The target is a pyridoxamine 5'-phosphate oxidase N-terminal domain-containing protein from Streptosporangiaceae.

Target sequence: MTSELERRLDRILVRGTLMHLATLRPDGSPSMCTLGYQATFSPDRLYFVSGPDLPHARDLRSDSRVAGCVVADGFEVVAFTAAARELPPGSPAPRPVRLSPGERLYRLDVTEWVLLERGPGADVVRRVVPARP

Starting minibinder sequence: SGFDFYFSRYRRERIARTARRKLRRLLREARREGQERLARLVERLLEKVDEAERSEEKDRKLGILAFGLQVMLGLPIEEQAGIAERMLEEVD

Predicted starting complex, target first:
Amino acid sequence: MTSELERRLDRILVRGTLMHLATLRPDGSPSMCTLGYQATFSPDRLYFVSGPDLPHARDLRSDSRVAGCVVADGFEVVAFTAAARELPPGSPAPRPVRLSPGERLYRLDVTEWVLLERGPGADVVRRVVPARP
Amino acid sequence: SGFDFYFSRYRRERIARTARRKLRRLLREARREGQERLARLVERLLEKVDEAERSEEKDRKLGILAFGLQVMLGLPIEEQAGIAERMLEEVD
């Protein structure tokens, strides 16, 4: 049932603390960073705080397409694709956060989730979950 | 290089609190099960969390500690000491 997969997805995202984010450099090559995040559901979004002059933030100005993952204890993995954008100054995060001077809030509009879980034996079970509007 | 860390101040504090909570729980489990080497390594990891928060490289060190802990806790207890040792090496 859709709600069971969505509950598992939500549990992983609530328990996770780190997000690994891949961005595209201006030349099209990938770059990677590790960030904290907040998640919301329905609509499915991720948020992070960063400095606008850091490499990943610069990348987003030239290409908003991103991919990434969250790993929770027990090797539960949620991968995702999204479009990223810097929010205007003063935009609220889903949970209160005080930004240091120069920090900006970024929003990822998730397009697709992929749950990766260990099955029996060495099997990896892959479940695609559409992002909730 | 092409792999960086960035955490806001609030996020750094949360990462450190979470890491300490998990390490303290593991320390109790290690002692209860007679895993003396693991217990000593976990005590050193707890010290490294405090040192990381004072470091010039706090995002990198906290990221290594947080990620390494996720890996360590995904393994059977008898395999965790090796990961803990690698974490201590990498955070320095």
């Amino acid at each position: 049932m859709t709600s069971e997969l969505e509950r598992r997805l939500d549990r992983i995202l609530v328990r996770g603390t780190l997000m690994h984010l891949a961005t595209l450099r201006p030349d099209g090559s990938p770059s990677m960073c590790t960030l904290g995040y907040q998640a919301t559901f329905s609509p499915d979004r991720l948020y992070f705080v960063s400095g606008p002059d850091l490499p990943h933030a610069r990348d987003l100005r030239s290409d908003s397409r991103v991919a990434g993952c969250v790993v929770a204890d027990g090797f539960e993995v949620v991968a995702f694709t999204a479009a990223a954008r810097e929010l205007p100054p003063g935009s609220p995060a889903p949970r209160p956060v005080r930004l240091s001077p120069g920090e900006r809030l970024y929003r990822l509009d998730v397009t697709e989730w992929v749950l990766l879980e260990r099955g029996p034996g060495a099997d990896v079970v892959r479940r695609v979950v559409p992002a909730r509007p | 290089s092409g792999f960086d860390f960035y955490f806001s101040r609030y996020r750094r504090e949360r990462i450190a609190r979470t890491a300490r909570r998990k390490l303290r729980r593991l320390l109790r489990e290690a002692r209860r099960e007679g895993q003396e080497r693991l217990a000593r390594l976990v005590e050193r990891l707890l010290e490294k969390v405090d040192e990381a928060e004072r470091s010039e490289e706090k995002d990198r060190k906290l990221g290594i500690l947080a990620f390494g802990l996720q890996v360590m806790l995904g393994l059977p207890i008898e395999e965790q000491a090796g990961i803990a040792e690698r974490m201590l090496e990498e955070v320095d």

All structures and binding effects described here are computed predictions, not measurements.

## Trial 1: Phe5

How does aspartate in place of the binder's Phe5 affect target engagement?

Result: Engagement is predicted to weaken. Phe5 sits in the binder's strand and rests against target Thr34. With aspartate, the binder has no reliably modelled position, so its new contacts are unknown. A small, charged side chain is plausibly a poor substitute for the ring's packing surface.

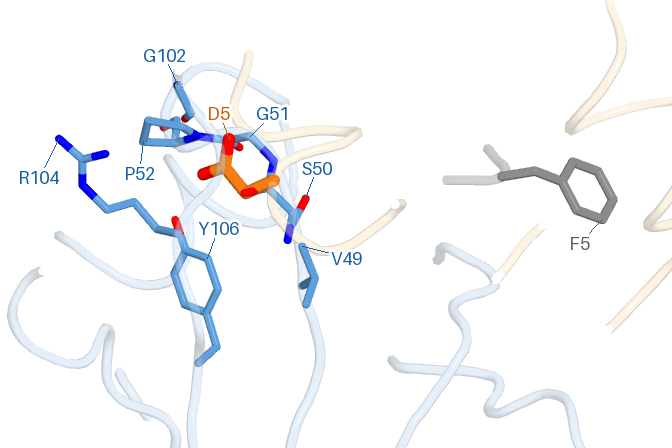
Aspartate (orange) in place of Phe5 (gray), with the variant laid onto the earlier design's pose and target residues including Val49, Ser50 and Arg104 in blue. Throughout, dashed lines are the polar contacts of just the one model drawn; the text follows the consensus of the predictions, so the two can differ.

## Trial 2: Tyr6

Is histidine in place of Tyr6, in the binder's strand, an upgrade?

Result: No, it is a predicted downgrade from the starting design. Tyr6 forms a backbone-to-backbone hydrogen bond with target Thr34, lies against target Val49, Ser50 and Leu54, and hydrogen-bonds to target Glu103. The histidine variant cannot be placed with confidence. In this design, a smaller ring may give up too much contact.

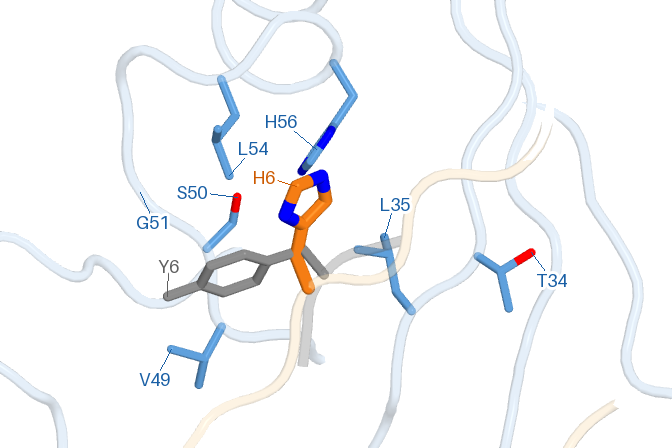
Histidine in place of Tyr6, with target Thr34, Val49, Ser50 and Leu54.

## Trial 3: Arg14

Is glutamate in place of Arg14, in the binder's first helix, favourable or unfavourable for binding?

Result: Unfavourable, according to the prediction. Arg14 lies near target Arg95, so reversing its charge could in principle turn repulsion into attraction. Yet no dependable bound arrangement emerges, and the contacts do not explain the loss.

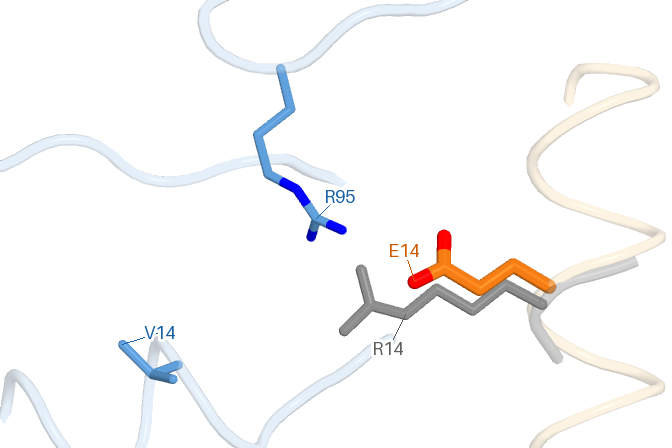
Glutamate in place of Arg14, with target Val14 and Arg95.

## Trial 4: Arg9

Is tyrosine in place of the binder's Arg9 a gain-of-affinity replacement?

Result: No, it is expected to reduce affinity. Arg9, in the first helix, only grazes target Ser100. Tyrosine exchanges its positive charge for an aromatic ring and leaves the binder's placement uncertain. So faint an original contact offers little explanation.

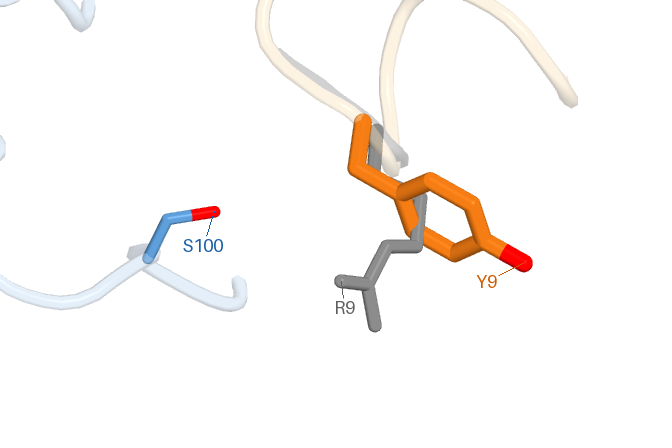
Tyrosine in place of Arg9, with target Ser100.

## Trial 5: Arg9

Does methionine in place of the binder's Arg9 help or harm binding?

Result: It harms predicted binding. Methionine is flexible like arginine, but again no convincing complex forms. Both uncharged replacements fare worse, which suggests that arginine contributes something beyond its light touch on target Ser100.

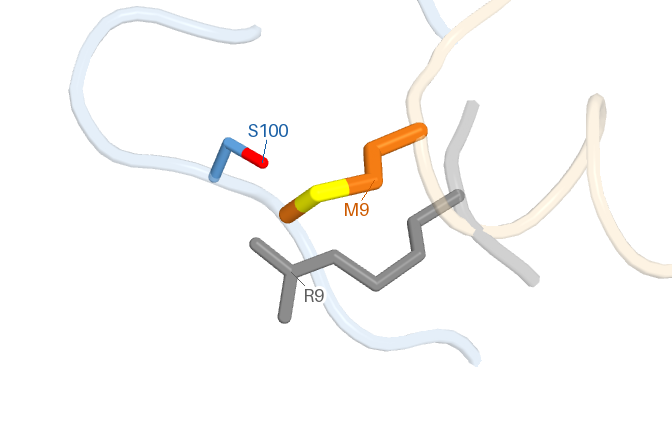
Methionine in place of Arg9, with target Ser100.

## Trial 6: Tyr6

What does phenylalanine in place of the binder's Tyr6 do to target engagement?

Result: Weaker engagement is predicted. Phenylalanine keeps the ring but lacks the hydroxyl group, so losing the hydrogen bond to target Glu103 may matter in the starting design. This remains an inference, since the variant has no trustworthy bound structure.

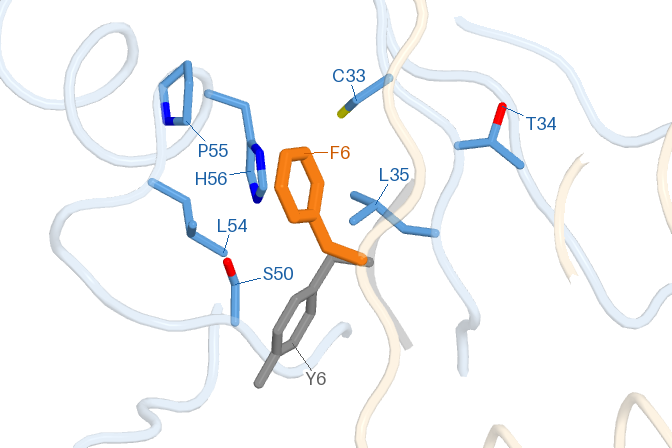
Phenylalanine in place of Tyr6, with target Thr34, Ser50, Leu54 and His56.

## Trial 7: Gln70

Is lysine in place of Gln70, in the binder's third helix, an upgrade?

Result: No, it is a computed downgrade. Gln70 hydrogen-bonds to the backbone of target Val71, and a longer, charged side chain may suit that spot less well than a neutral amide. How the lysine variant sits is unresolved. The starting design remains the best design so far.

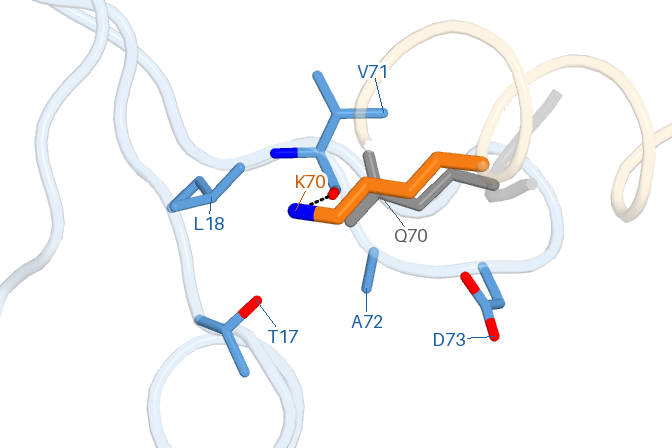
Lysine in place of Gln70, with target Val71, Ala72 and Asp73.

## Trial 8: Leu73

Is tyrosine in place of the binder's Leu73 favourable or unfavourable for binding?

Result: Favourable, as modelled. Leu73, in the third helix, hardly reaches target Asp73, whereas tyrosine packs against it. A larger ring with a polar tip probably suits this acidic loop residue better. Elsewhere, binder Ala66 gains contact with target Leu18, although binder Arg9 now approaches the like charge of target Arg98. Tyr73 is carried forward.

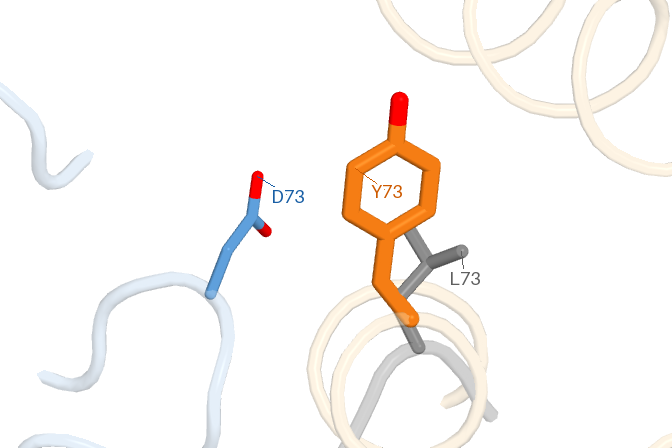
Tyrosine in place of the binder's Leu73, with target Asp73.

## Trial 9: Tyr10

Does aspartate in place of Tyr10, in the binder's first helix, raise affinity?

Result: Yes, predicted affinity improves. Tyr10 makes no lasting contact with the target. Aspartate nestles against target Val97 and Arg98, forming a salt bridge with Arg98 and a hydrogen bond to its backbone. Giving this positively charged loop an acidic partner likely explains the gain. Binder Arg11 also picks up a hydrogen bond to the backbone of target Thr17. Asp10 joins Tyr73 in the best design so far.

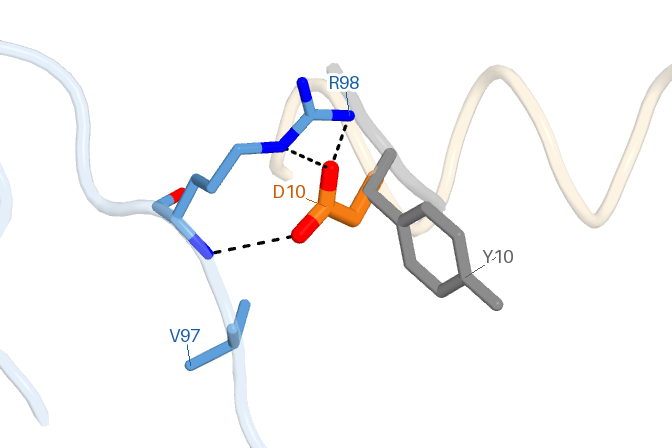
Aspartate in place of Tyr10, with target Val97 and Arg98.

## Trial 10: Phe67

Does methionine in place of Phe67, in the binder's third helix, help or harm binding?

Result: It is predicted to help. In the best design so far, Phe67 only brushes target Leu18 and His20. Methionine settles against His20, perhaps because a flexible chain fits where a rigid ring cannot. Binder Ile15 gains contact with target Leu18 as binder Ala66 loses it, and binder Phe7 loses its packing against target Gly36. Met67 is kept.

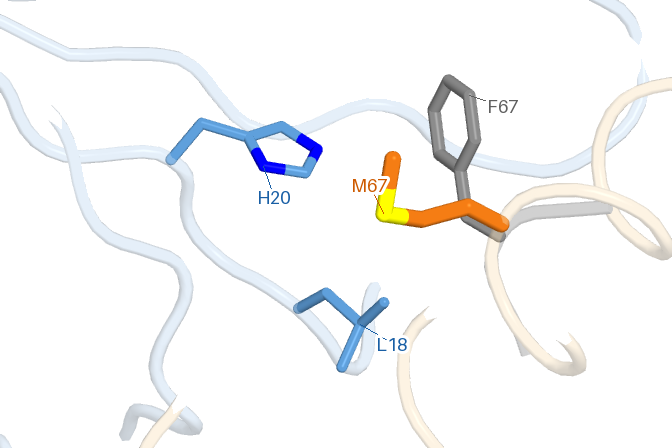
Methionine in place of Phe67, with target Leu18 and His20.

## Trial 11: Arg11

How does alanine in place of Arg11, in the binder's first helix, change target engagement?

Result: Engagement is predicted to strengthen. Arg11 lies against target Gly36 and hydrogen-bonds to the backbones of target Thr17 and Tyr37, while alanine merely skims Gly36. Binder Ile15 also loses contact with target Leu18.

In exchange, binder Asp4 meets target Cys33, binder Arg9 packs against target Arg98, and binder Arg14 hydrogen-bonds to the backbone of target Val14. Removing a bulky side chain may let its neighbours settle more closely. Ala11 is carried forward.

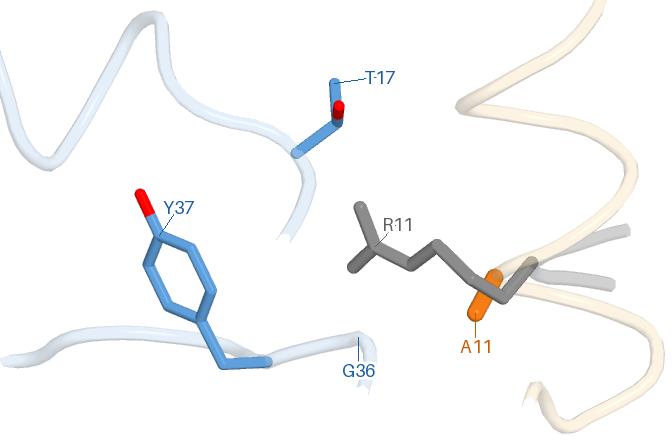
Alanine in place of Arg11, with target Thr17, Gly36 and Tyr37.

## Trial 12: Tyr6

Is histidine in place of the binder's Tyr6 an upgrade on the best design so far?

Result: No, the prediction is more of a sidegrade. Histidine keeps the backbone pairing with target Thr34 and the contact with Leu54, and trades target Val49, Ser50 and Glu103 for His56. Binder Ile15 and Ala66 regain contact with target Leu18. The same replacement fares worse in trial 2, so the interface may now depend less on this side chain. Tyr6 stays.

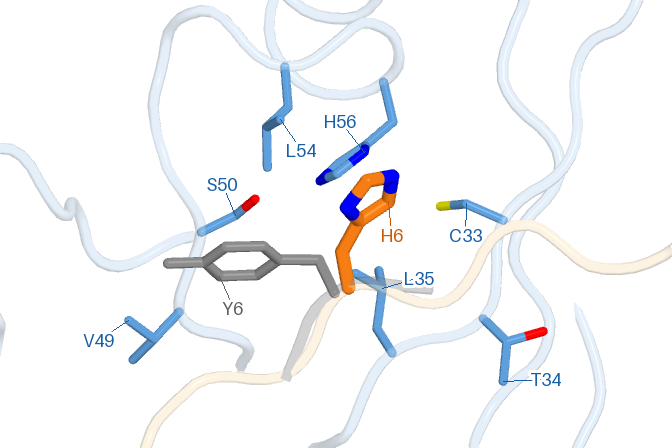
Histidine in place of Tyr6, with target Thr34, Leu54 and His56.

## Trial 13: Glu13

Is aspartate in place of Glu13, in the binder's first helix, favourable or unfavourable for binding?

Result: Neither; it looks neutral in the prediction. Both side chains form a salt bridge with target Arg98, suggesting that either length can deliver the negative charge. Glu13 is retained.

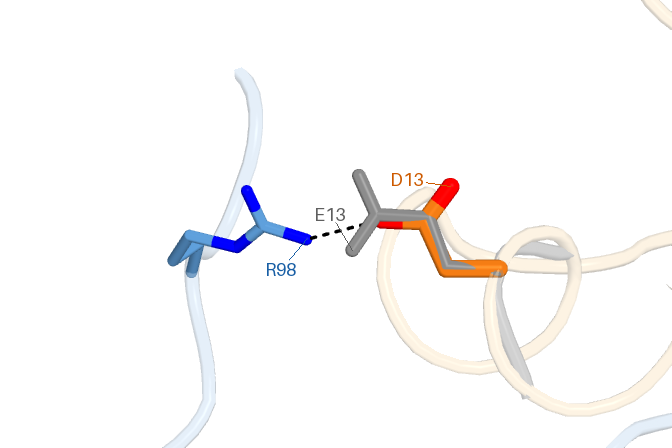
Aspartate in place of Glu13, with target Arg98.

## Trial 14: Gln70

Is leucine in place of the binder's Gln70 a gain-of-affinity replacement?

Result: No, computed affinity falls. Leucine touches target Val71, Ala72 and Asp73, and binder Ile15 regains target Leu18, but glutamine's hydrogen bond to the backbone of target Val71 is gone. Together with the lysine result, this suggests that a neutral hydrogen-bonding group is worth more here than broader nonpolar contact. Gln70 stays.

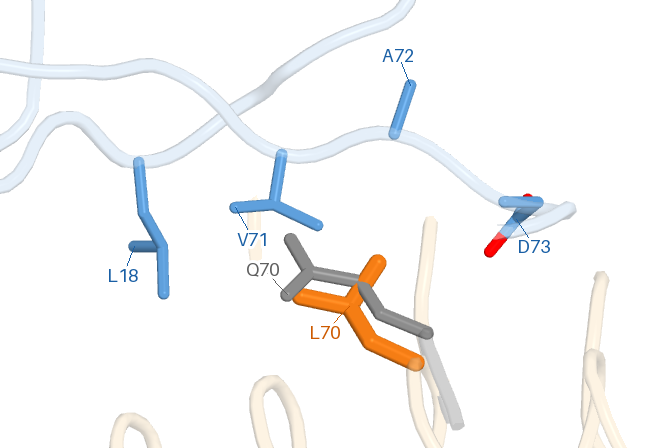
Leucine in place of Gln70, with target Leu18, Val71, Ala72 and Asp73.

## Trial 15: Asp4

Does tyrosine in place of Asp4, in the binder's strand, help or harm binding?

Result: Neither, really; predicted binding is about the same. Tyrosine preserves the contact with target Cys33 and the backbone hydrogen bond with Thr34, and also reaches target Pro55 and His56. Binder Ile15 and Ala66 meet target Leu18, while binder Arg14 nears the like charge of target Arg95. These changes may offset each other, or the backbone may matter most here. Asp4 is retained.

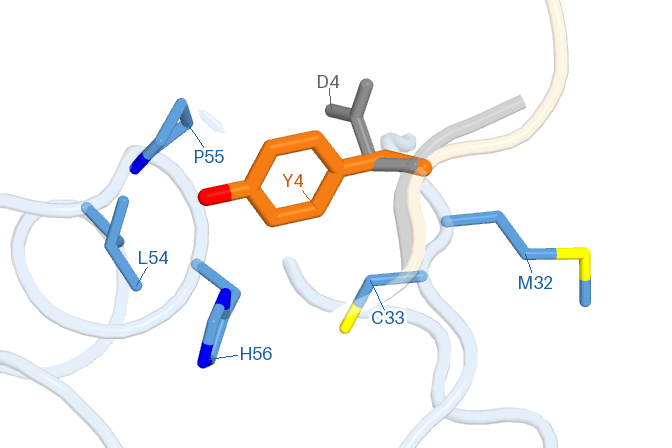
Tyrosine in place of Asp4, with target Cys33, Pro55 and His56.

## Trial 16: Phe3

What does valine in place of the binder's Phe3 do to target engagement?

Result: Essentially no change is predicted. Phe3, in the loop before the strand, has only glancing contact with target Met32. Valine lightly touches target Met32, Cys33, Leu54 and Pro55, while binder Asp4 loses its packing against Cys33. Neither side chain at position 3 sits firmly, which may explain the tolerance. Phe3 stays.

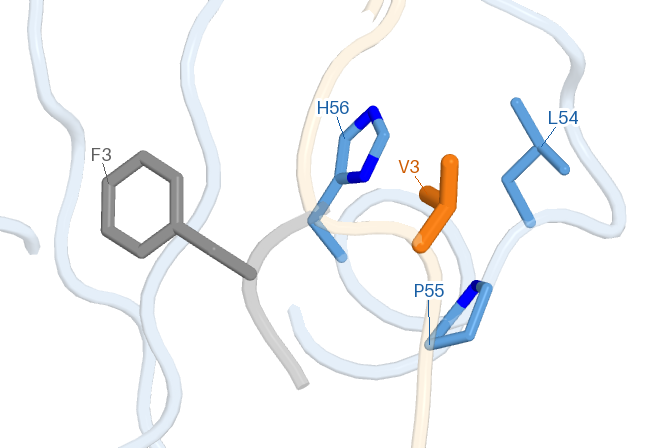
Valine in place of Phe3, with the old binder laid onto the new pose beside target Leu54, Pro55 and His56.

## What this target wants from a binder

The best design overall comes from trial 11 and is predicted to bind far better than the start, with a confidently modelled interface. It carries aspartate in place of Tyr10, alanine in place of Arg11, methionine in place of Phe67 and tyrosine in place of Leu73.

Final sequence: SGFDFYFSRDARERIARTARRKLRRLLREARREGQERLARLVERLLEKVDEAERSEEKDRKLGILAMGLQVMYGLPIEEQAGIAERMLEEVD

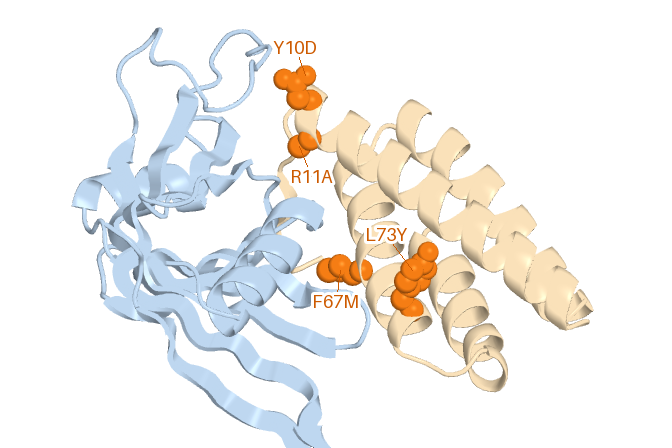
The whole final complex, with the target pale blue, the binder pale orange and the side chains that differ from the start as orange spheres.

The predictions favour a binder strand that pairs with target Thr34 through the backbones of positions 4 and 6. Aromatic side chains support it: binder Phe5 against target Thr34, Tyr6 against target Val49, Ser50, Leu54 and Glu103, and neighbouring Phe7 against target Leu18, Thr34 and Leu35.

In the first helix, they favour acidic residues at positions 10 and 13 facing target Arg98, a small residue at 11, and arginine retained at 9 and 14. Binder Lys22 adds a salt bridge to target Asp73. In the third helix, they favour flexible methionine at 67 against target His20, glutamine at 70 bonding to the backbone of target Val71, and tyrosine at 73 against target Asp73. Binder Val71 and Leu75 supply nonpolar contact with target Phe75.

The replacements tried at binder positions 3, 4 and 13 make little predicted difference. Those to avoid, on these predictions, are aspartate at 5, tyrosine or methionine at 9, glutamate at 14, and lysine or leucine at 70. Tyrosine is the safest choice at 6, where phenylalanine and histidine both set the starting design back and histidine is tolerated only in the improved one.